Q: What surface of the target does this nanobody cover?

The target is large ribosomal subunit protein uL23 from Lactobacillus acidophilus: MDARDIILRPVITEKSTNLMDDKKYTFDVLLTATKTQVRNAVEEIFDVKVKSVNIMNVRGKDKRVGRYTGKTARRRKAIVALTDDSNDIKIFQENTEDNK

The starting nanobody is: EVQLVESGGGLVQPGGSLRLSCAASGRSFSFFALAWYRQAPGKGRELVAGITWLFSTKYADSVKGRFTISRDNAKNTLYLQMNSLRPEDTAVYYCAALKEPRHFLDDDPLGEYDYWGQGTLVTVSS

This is the structural model for those sequences.
């Protein structure tokens, strides 16, 4: 399994944006991803040094999709903390500005 | 919101090549998962290829080695290079975009994509 398959998307919310000040970055990851897999993937993809990984499993919720009501799939989120001497993950910064 | 417009379809002989493009407007799709689907006459819509925001790709077995999906985030455009075309590749090709992928959606071809284009017809015939 490729490292790039493990990191599904960046999570950009008010909460996750605030965590970036503390060198913490939030991603949706595969439901089967382990802390080790997430650490290795983030370090390889973004060329950073990971201090720790916290994993959260988020249950599905009812959601409207067009005119049908369905349930969102379960999600697995990872909060990745970088070491103090690590590079930042720059693509969040660029995409946040582009999304204004 | 996002509007997707496919182009590049047409009539081509077996063994030939076509390149499909899908231009997005309205906003950047840099973080979106993107895919090409196709629908042959009388058939359901099926996944052809998908590409993640980090450029990881997945292909239907029937097109592996012949088709290449790619994306250019600066141009906000998704591509499908189709080589060694066969009559069974004849279909309307649709591009699709998913803002918040929950998994790489190869097992949920129709229900989860947020945006679809109107399609471009590809005909492979002698």

A: It covers a hydrophobic patch around target I7, L8, P10, I45, F46 and I91, bordered by charged R4, D5, R9 and R75. Numbering runs sequentially along each chain and follows no antibody scheme. Every structure and outcome here is computed, and none is measured.

Q: Binder T52, in CDR2, has no steady contact with the target. Could T52I boost binding?

A: No, it is predicted to reduce binding sharply. The candidate has no reliable pose, and the contacts do not explain why.

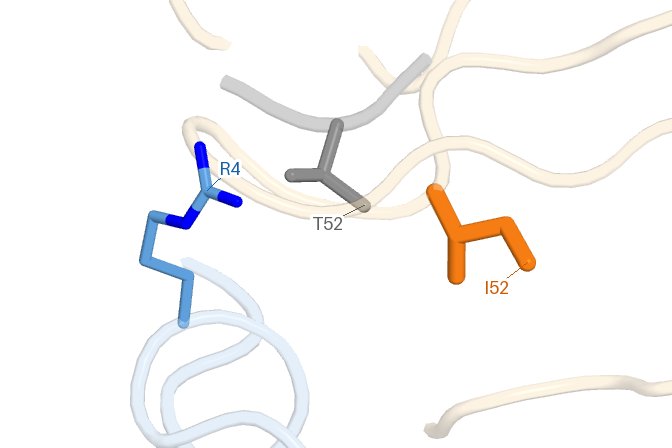
T52I is overlaid on the earlier pose near target R4, with the old side chain gray, the new one orange and target residues blue. These views use one predicted model apiece and draw its polar contacts as dashes; some don't hold up in repeat predictions, and the text doesn't count them.

Q: Binder P101, in CDR3, rests against target R9. True or false: relative to the template, meaning the best design so far, P101A would favor binding.

A: False; it is expected to disfavor binding strongly. No convincing complex emerges, perhaps because proline's rigid ring holds the loop in shape.

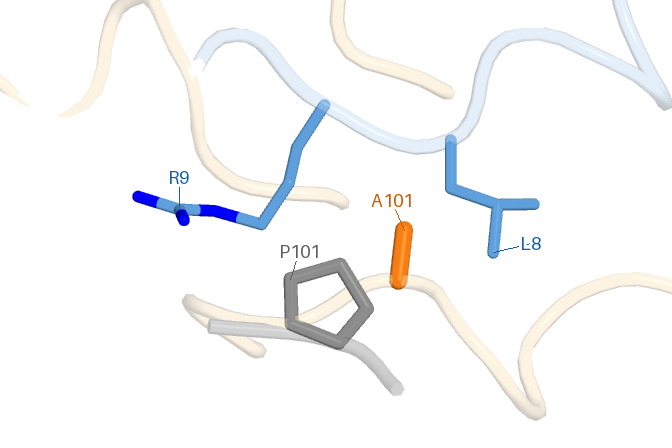
P101A is shown with target L8 and R9.

Q: Binder S56, in CDR2, touches target R4 and hydrogen-bonds to D5. What does S56Y do to predicted binding?

A: Decline, and a steep one. The binder's placement becomes uncertain, suggesting that a bulky ring fits this charged edge poorly.

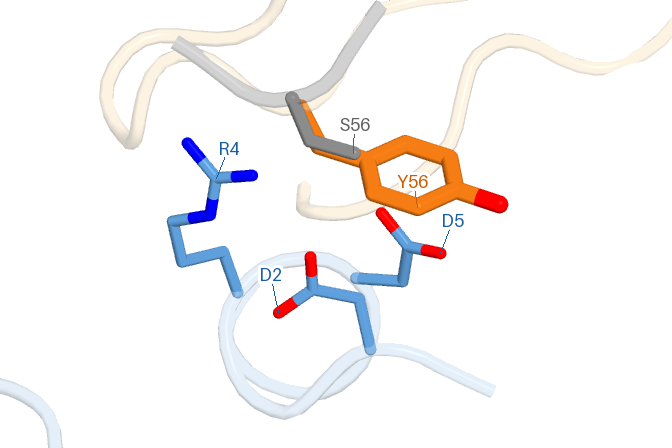
S56Y is overlaid on the earlier pose beside target D2, R4 and D5.

Q: Predict the consequence of T52Y, at the CDR2 threonine that lacks a steady target partner.

A: Probably much weaker engagement, with no dependable pose. Since isoleucine also fares badly, the loop may need a small or polar residue here.

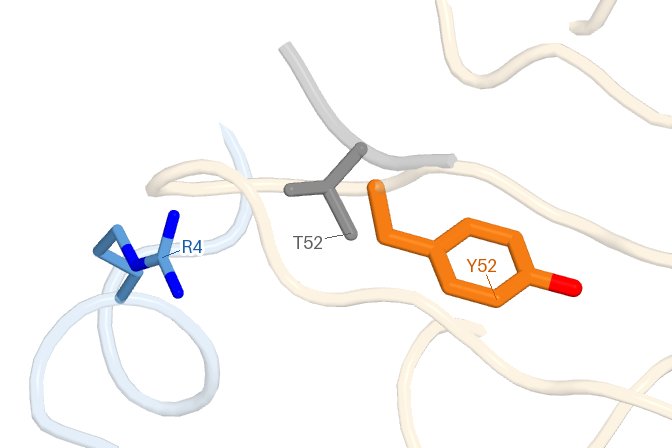
T52Y is overlaid on the earlier pose near target R4.

Q: Binder R102, in CDR3, lies against target A73 and R75, bringing positive charges together. How does R102F change affinity?

A: It is predicted to lower it greatly, leaving no clear binding mode. Any relief from repulsion seems to be outweighed by losing arginine's long, polar side chain.

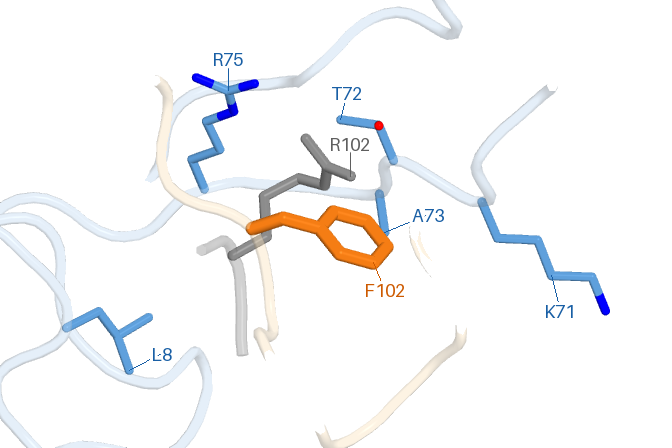
R102F is shown with target L8, A73 and R75.

Q: Could S56K boost binding, replacing the serine that contacts target R4 and D5?

A: Yes, modelled binding improves, and this candidate becomes the template. K56 lies against target D2, R4 and D5, forming salt bridges with both aspartates. Its reach and positive charge probably explain why it helps where tyrosine does not. The backbone hydrogen bond to target R4 also passes from binder F55 to L54, which loses contact with target I7, and binder K99 gains a backbone hydrogen bond to target R9.

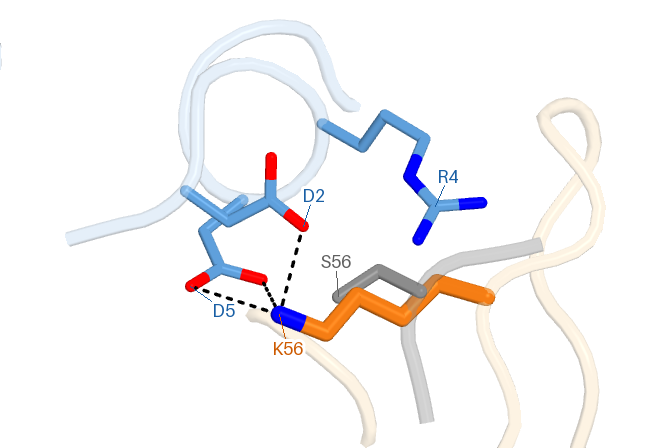
S56K is shown with target D2, R4 and D5.

Q: Besides that backbone bond, binder L54 in CDR2 touches the target's helical residues R4 and I45. True or false: L54Y would favor binding.

A: False; computed binding is far poorer, without a trustworthy pose. Tyrosine may be too large or polar for the space leucine occupies.

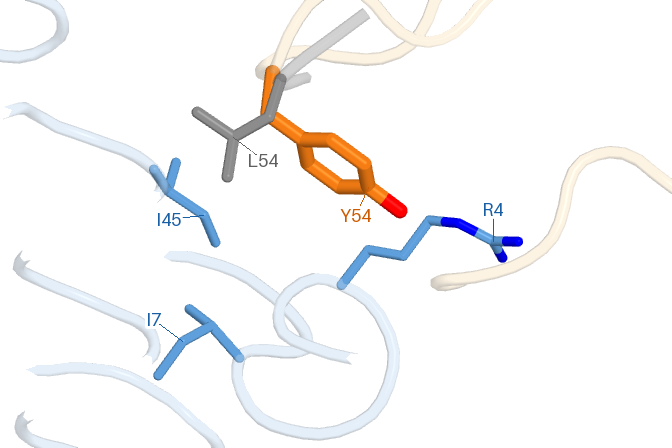
L54Y is shown with target R4, I7 and I45.

Q: Binder F31, in CDR1, sits against target P10, I12 and I91. What verdict describes the effect of F31Y?

A: Decline. The predicted loss is large, and no reliable complex appears. Burying a hydroxyl among these nonpolar side chains is plausibly costly.

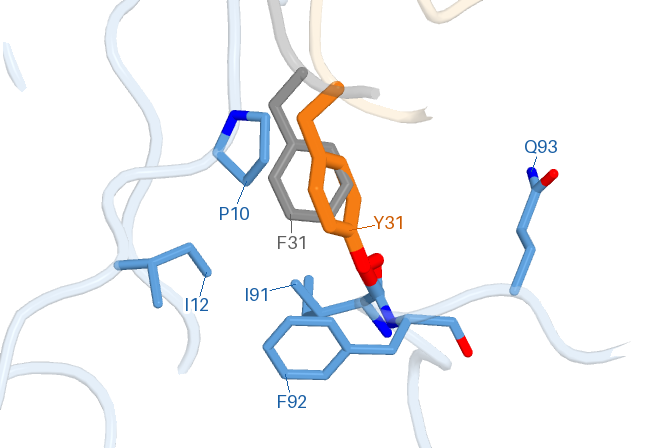
F31Y is shown with target P10, I12 and I91.

Q: Binder K56 pairs with target D2 and D5 and touches R4. What do you predict for K56F?

A: Probably far weaker engagement, with the pose unresolved. Phenylalanine cannot form salt bridges, and together with S56Y this suggests that the site disfavors aromatic rings.

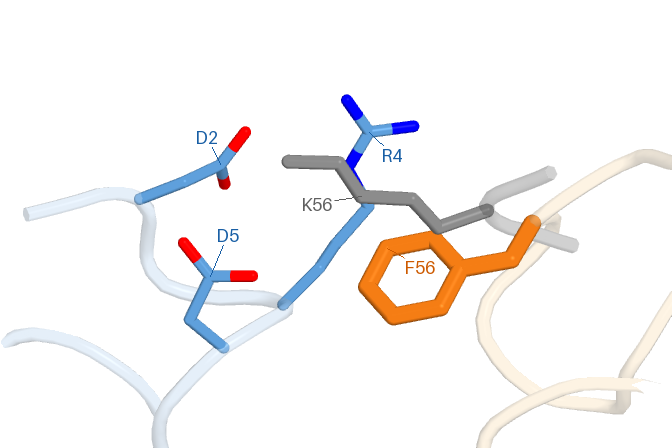
K56F is shown with target D2, R4 and D5.

Q: In this template, binder R102 touches only target A73. How does R102V change affinity?

A: It is expected to lower it sharply, and the binder cannot be placed with confidence. A small hydrophobic residue apparently cannot stand in for arginine any more than a large one can.

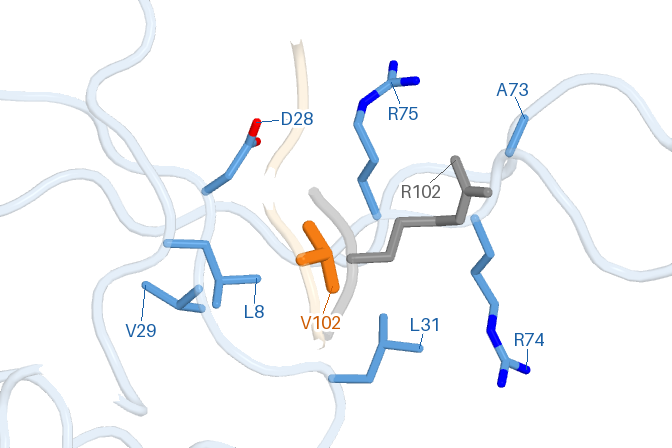
R102V is overlaid on the earlier pose near target L8, A73, R74 and R75.

Q: Binder W53, in CDR2, hydrogen-bonds to the backbone of target I7 and L8 and contacts L8, R9, P10, F27, F46 and I91. Could W53M strengthen binding?

A: No, predicted binding falls steeply, with no credible pose. Flexible methionine is hydrophobic, but it may lack the broad, rigid face that suits this patch.

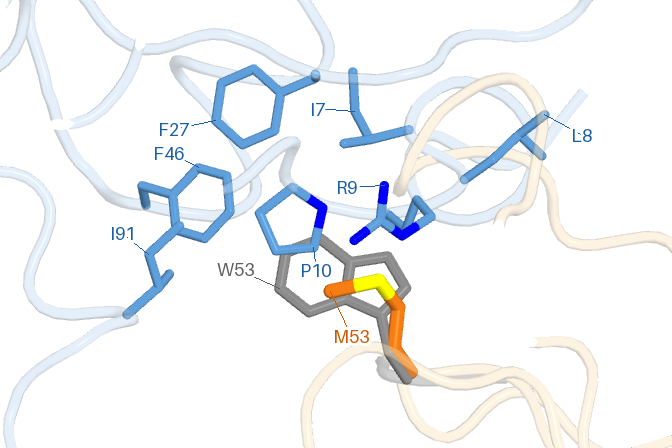
W53M is overlaid on the earlier pose among target I7, L8, R9, P10, F27, F46 and I91.

Q: True or false: R102E, reversing the binder's charge where it touches target A73, would favor binding.

A: False; it is predicted to disfavor binding heavily, and no clear pose results. Glutamate might seem a match for target R75, yet it joins phenylalanine and valine as a poor replacement. The contacts do not explain this preference for arginine.

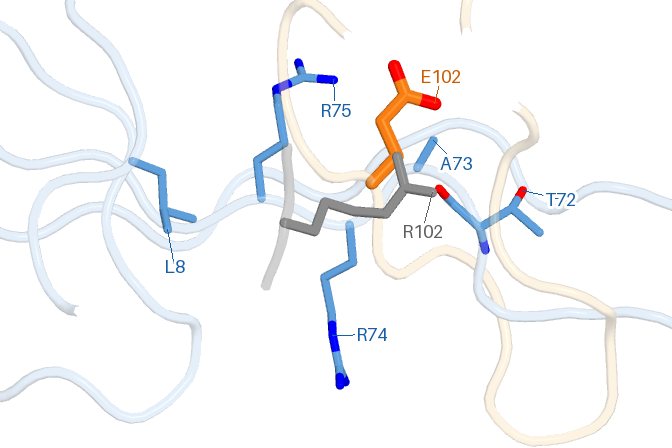
R102E is overlaid on the earlier pose near target A73, R74 and R75.

Q: Binder F104, in CDR3, leans on target D5. Describe the predicted effect of F104W.

A: Decline. W104 has no steady target contact, and the pose shifts. Binder S30, L54 and P101 gain contacts with target I91, I7 and P10, respectively. However, binder W53 loses its hydrogen bond to target I7 and its packing against L8, and binder K99 loses its backbone bond to target R9. The larger ring may not fit the earlier arrangement.

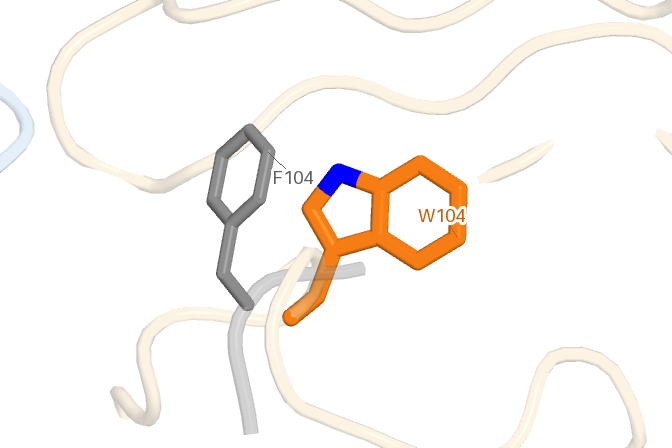
F104W is shown with the old binder overlaid on the new pose and no target residue close enough to draw.

Q: Predict the consequence of F104L, at that same contact with target D5.

A: Engagement is expected to strengthen, and the mutation joins S56K in the template. L104 keeps the contact with target D5 and also reaches L30. A compact, branched side chain seems to fit better than either aromatic one.

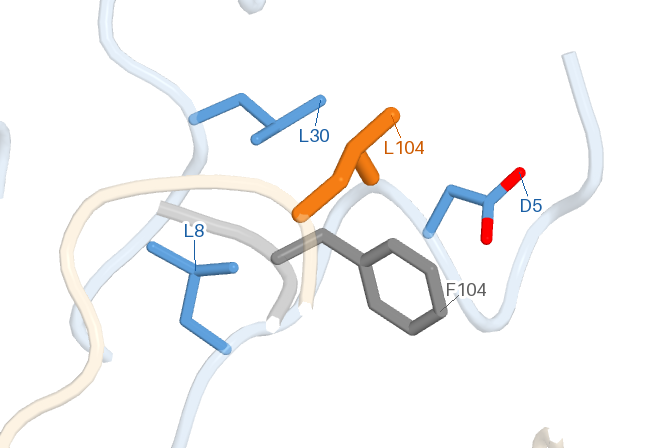
F104L is shown with target D5, L8 and L30.

Q: Binder W53 still spans the hydrophobic patch and bonds to the backbone of target I7 and L8. How does W53F change affinity?

A: It raises predicted affinity and is carried into the template. F53 contacts target I7, L8, R9 and P10, giving up the hydrogen bonds and the contacts with F27, F46 and I91. Meanwhile, binder F31 gains contacts with target N95 and N99. Given the methionine result, an aromatic ring probably matters more here than those hydrogen bonds.

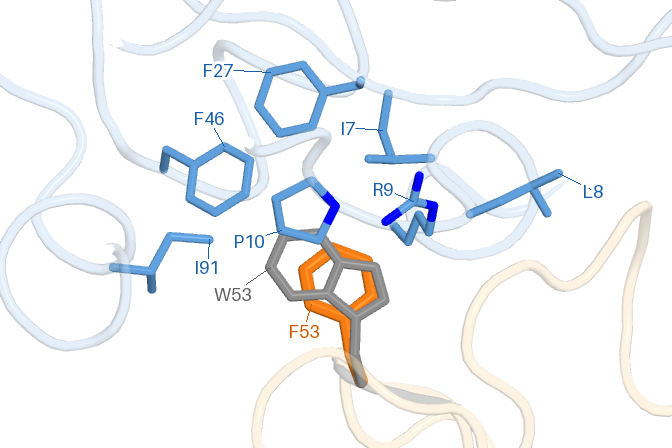
W53F is shown with target I7, L8, R9, P10, F27, F46 and I91.

Q: Binder K99, in CDR3, now only grazes target R9, N99 and K100. Could K99E boost binding?

A: No, it reduces modelled binding, so the template keeps lysine. E99 merely brushes target R9. Binder F31 loses contact with target N99, and binder E100 loses its backbone hydrogen bond to target R75, although binder R102 also leaves that arginine's like charge. The mutation may act indirectly by rearranging CDR3.

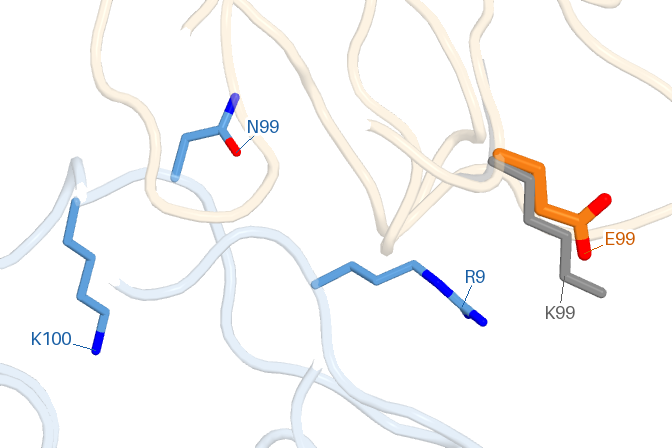
K99E is shown with target R9, N99 and K100.

Q: Which candidate ranks best overall?

A: W53F/S56K/F104L ranks far above the start in predicted binding, with a confidently modelled interface.

Its sequence is: EVQLVESGGGLVQPGGSLRLSCAASGRSFSFFALAWYRQAPGKGRELVAGITFLFKTKYADSVKGRFTISRDNAKNTLYLQMNSLRPEDTAVYYCAALKEPRHLLDDDPLGEYDYWGQGTLVTVSS

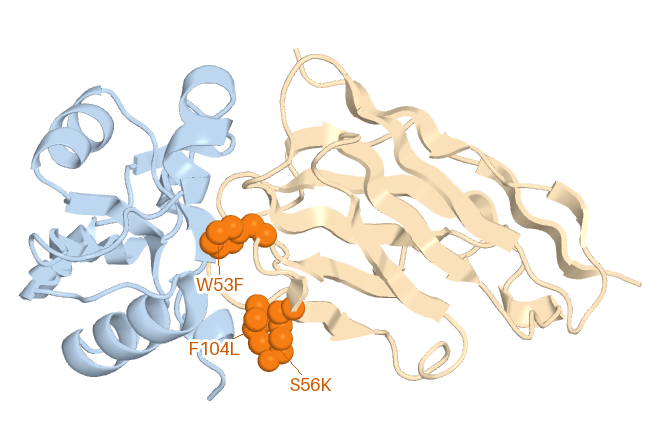
The whole final complex shows the target in pale blue and the binder in pale orange, with the W53F/S56K/F104L side chains as orange spheres.

Q: What does this target want from a binder?

A: The predictions favor a hydrophobic center with complementary charges at its edges. Centrally, that means phenylalanine at binder position 53 against target I7 through P10, phenylalanine at 31 against target P10, I12 and I91, and leucine at 54 against target I7, I45 and F46. At the edges, binder K56 pairs with target D2 and D5, and binder E100, which no candidate varies, pairs with target R9 and R75. A compact leucine suits binder position 104.

They also favor keeping binder T52, K99, P101 and R102, even though their contacts look sparse or unpromising. They disfavor aromatic rings at 56, tyrosine at 31 or 54, methionine at 53, tryptophan at 104, and glutamate at 99 or 102, despite the positive target residues nearby.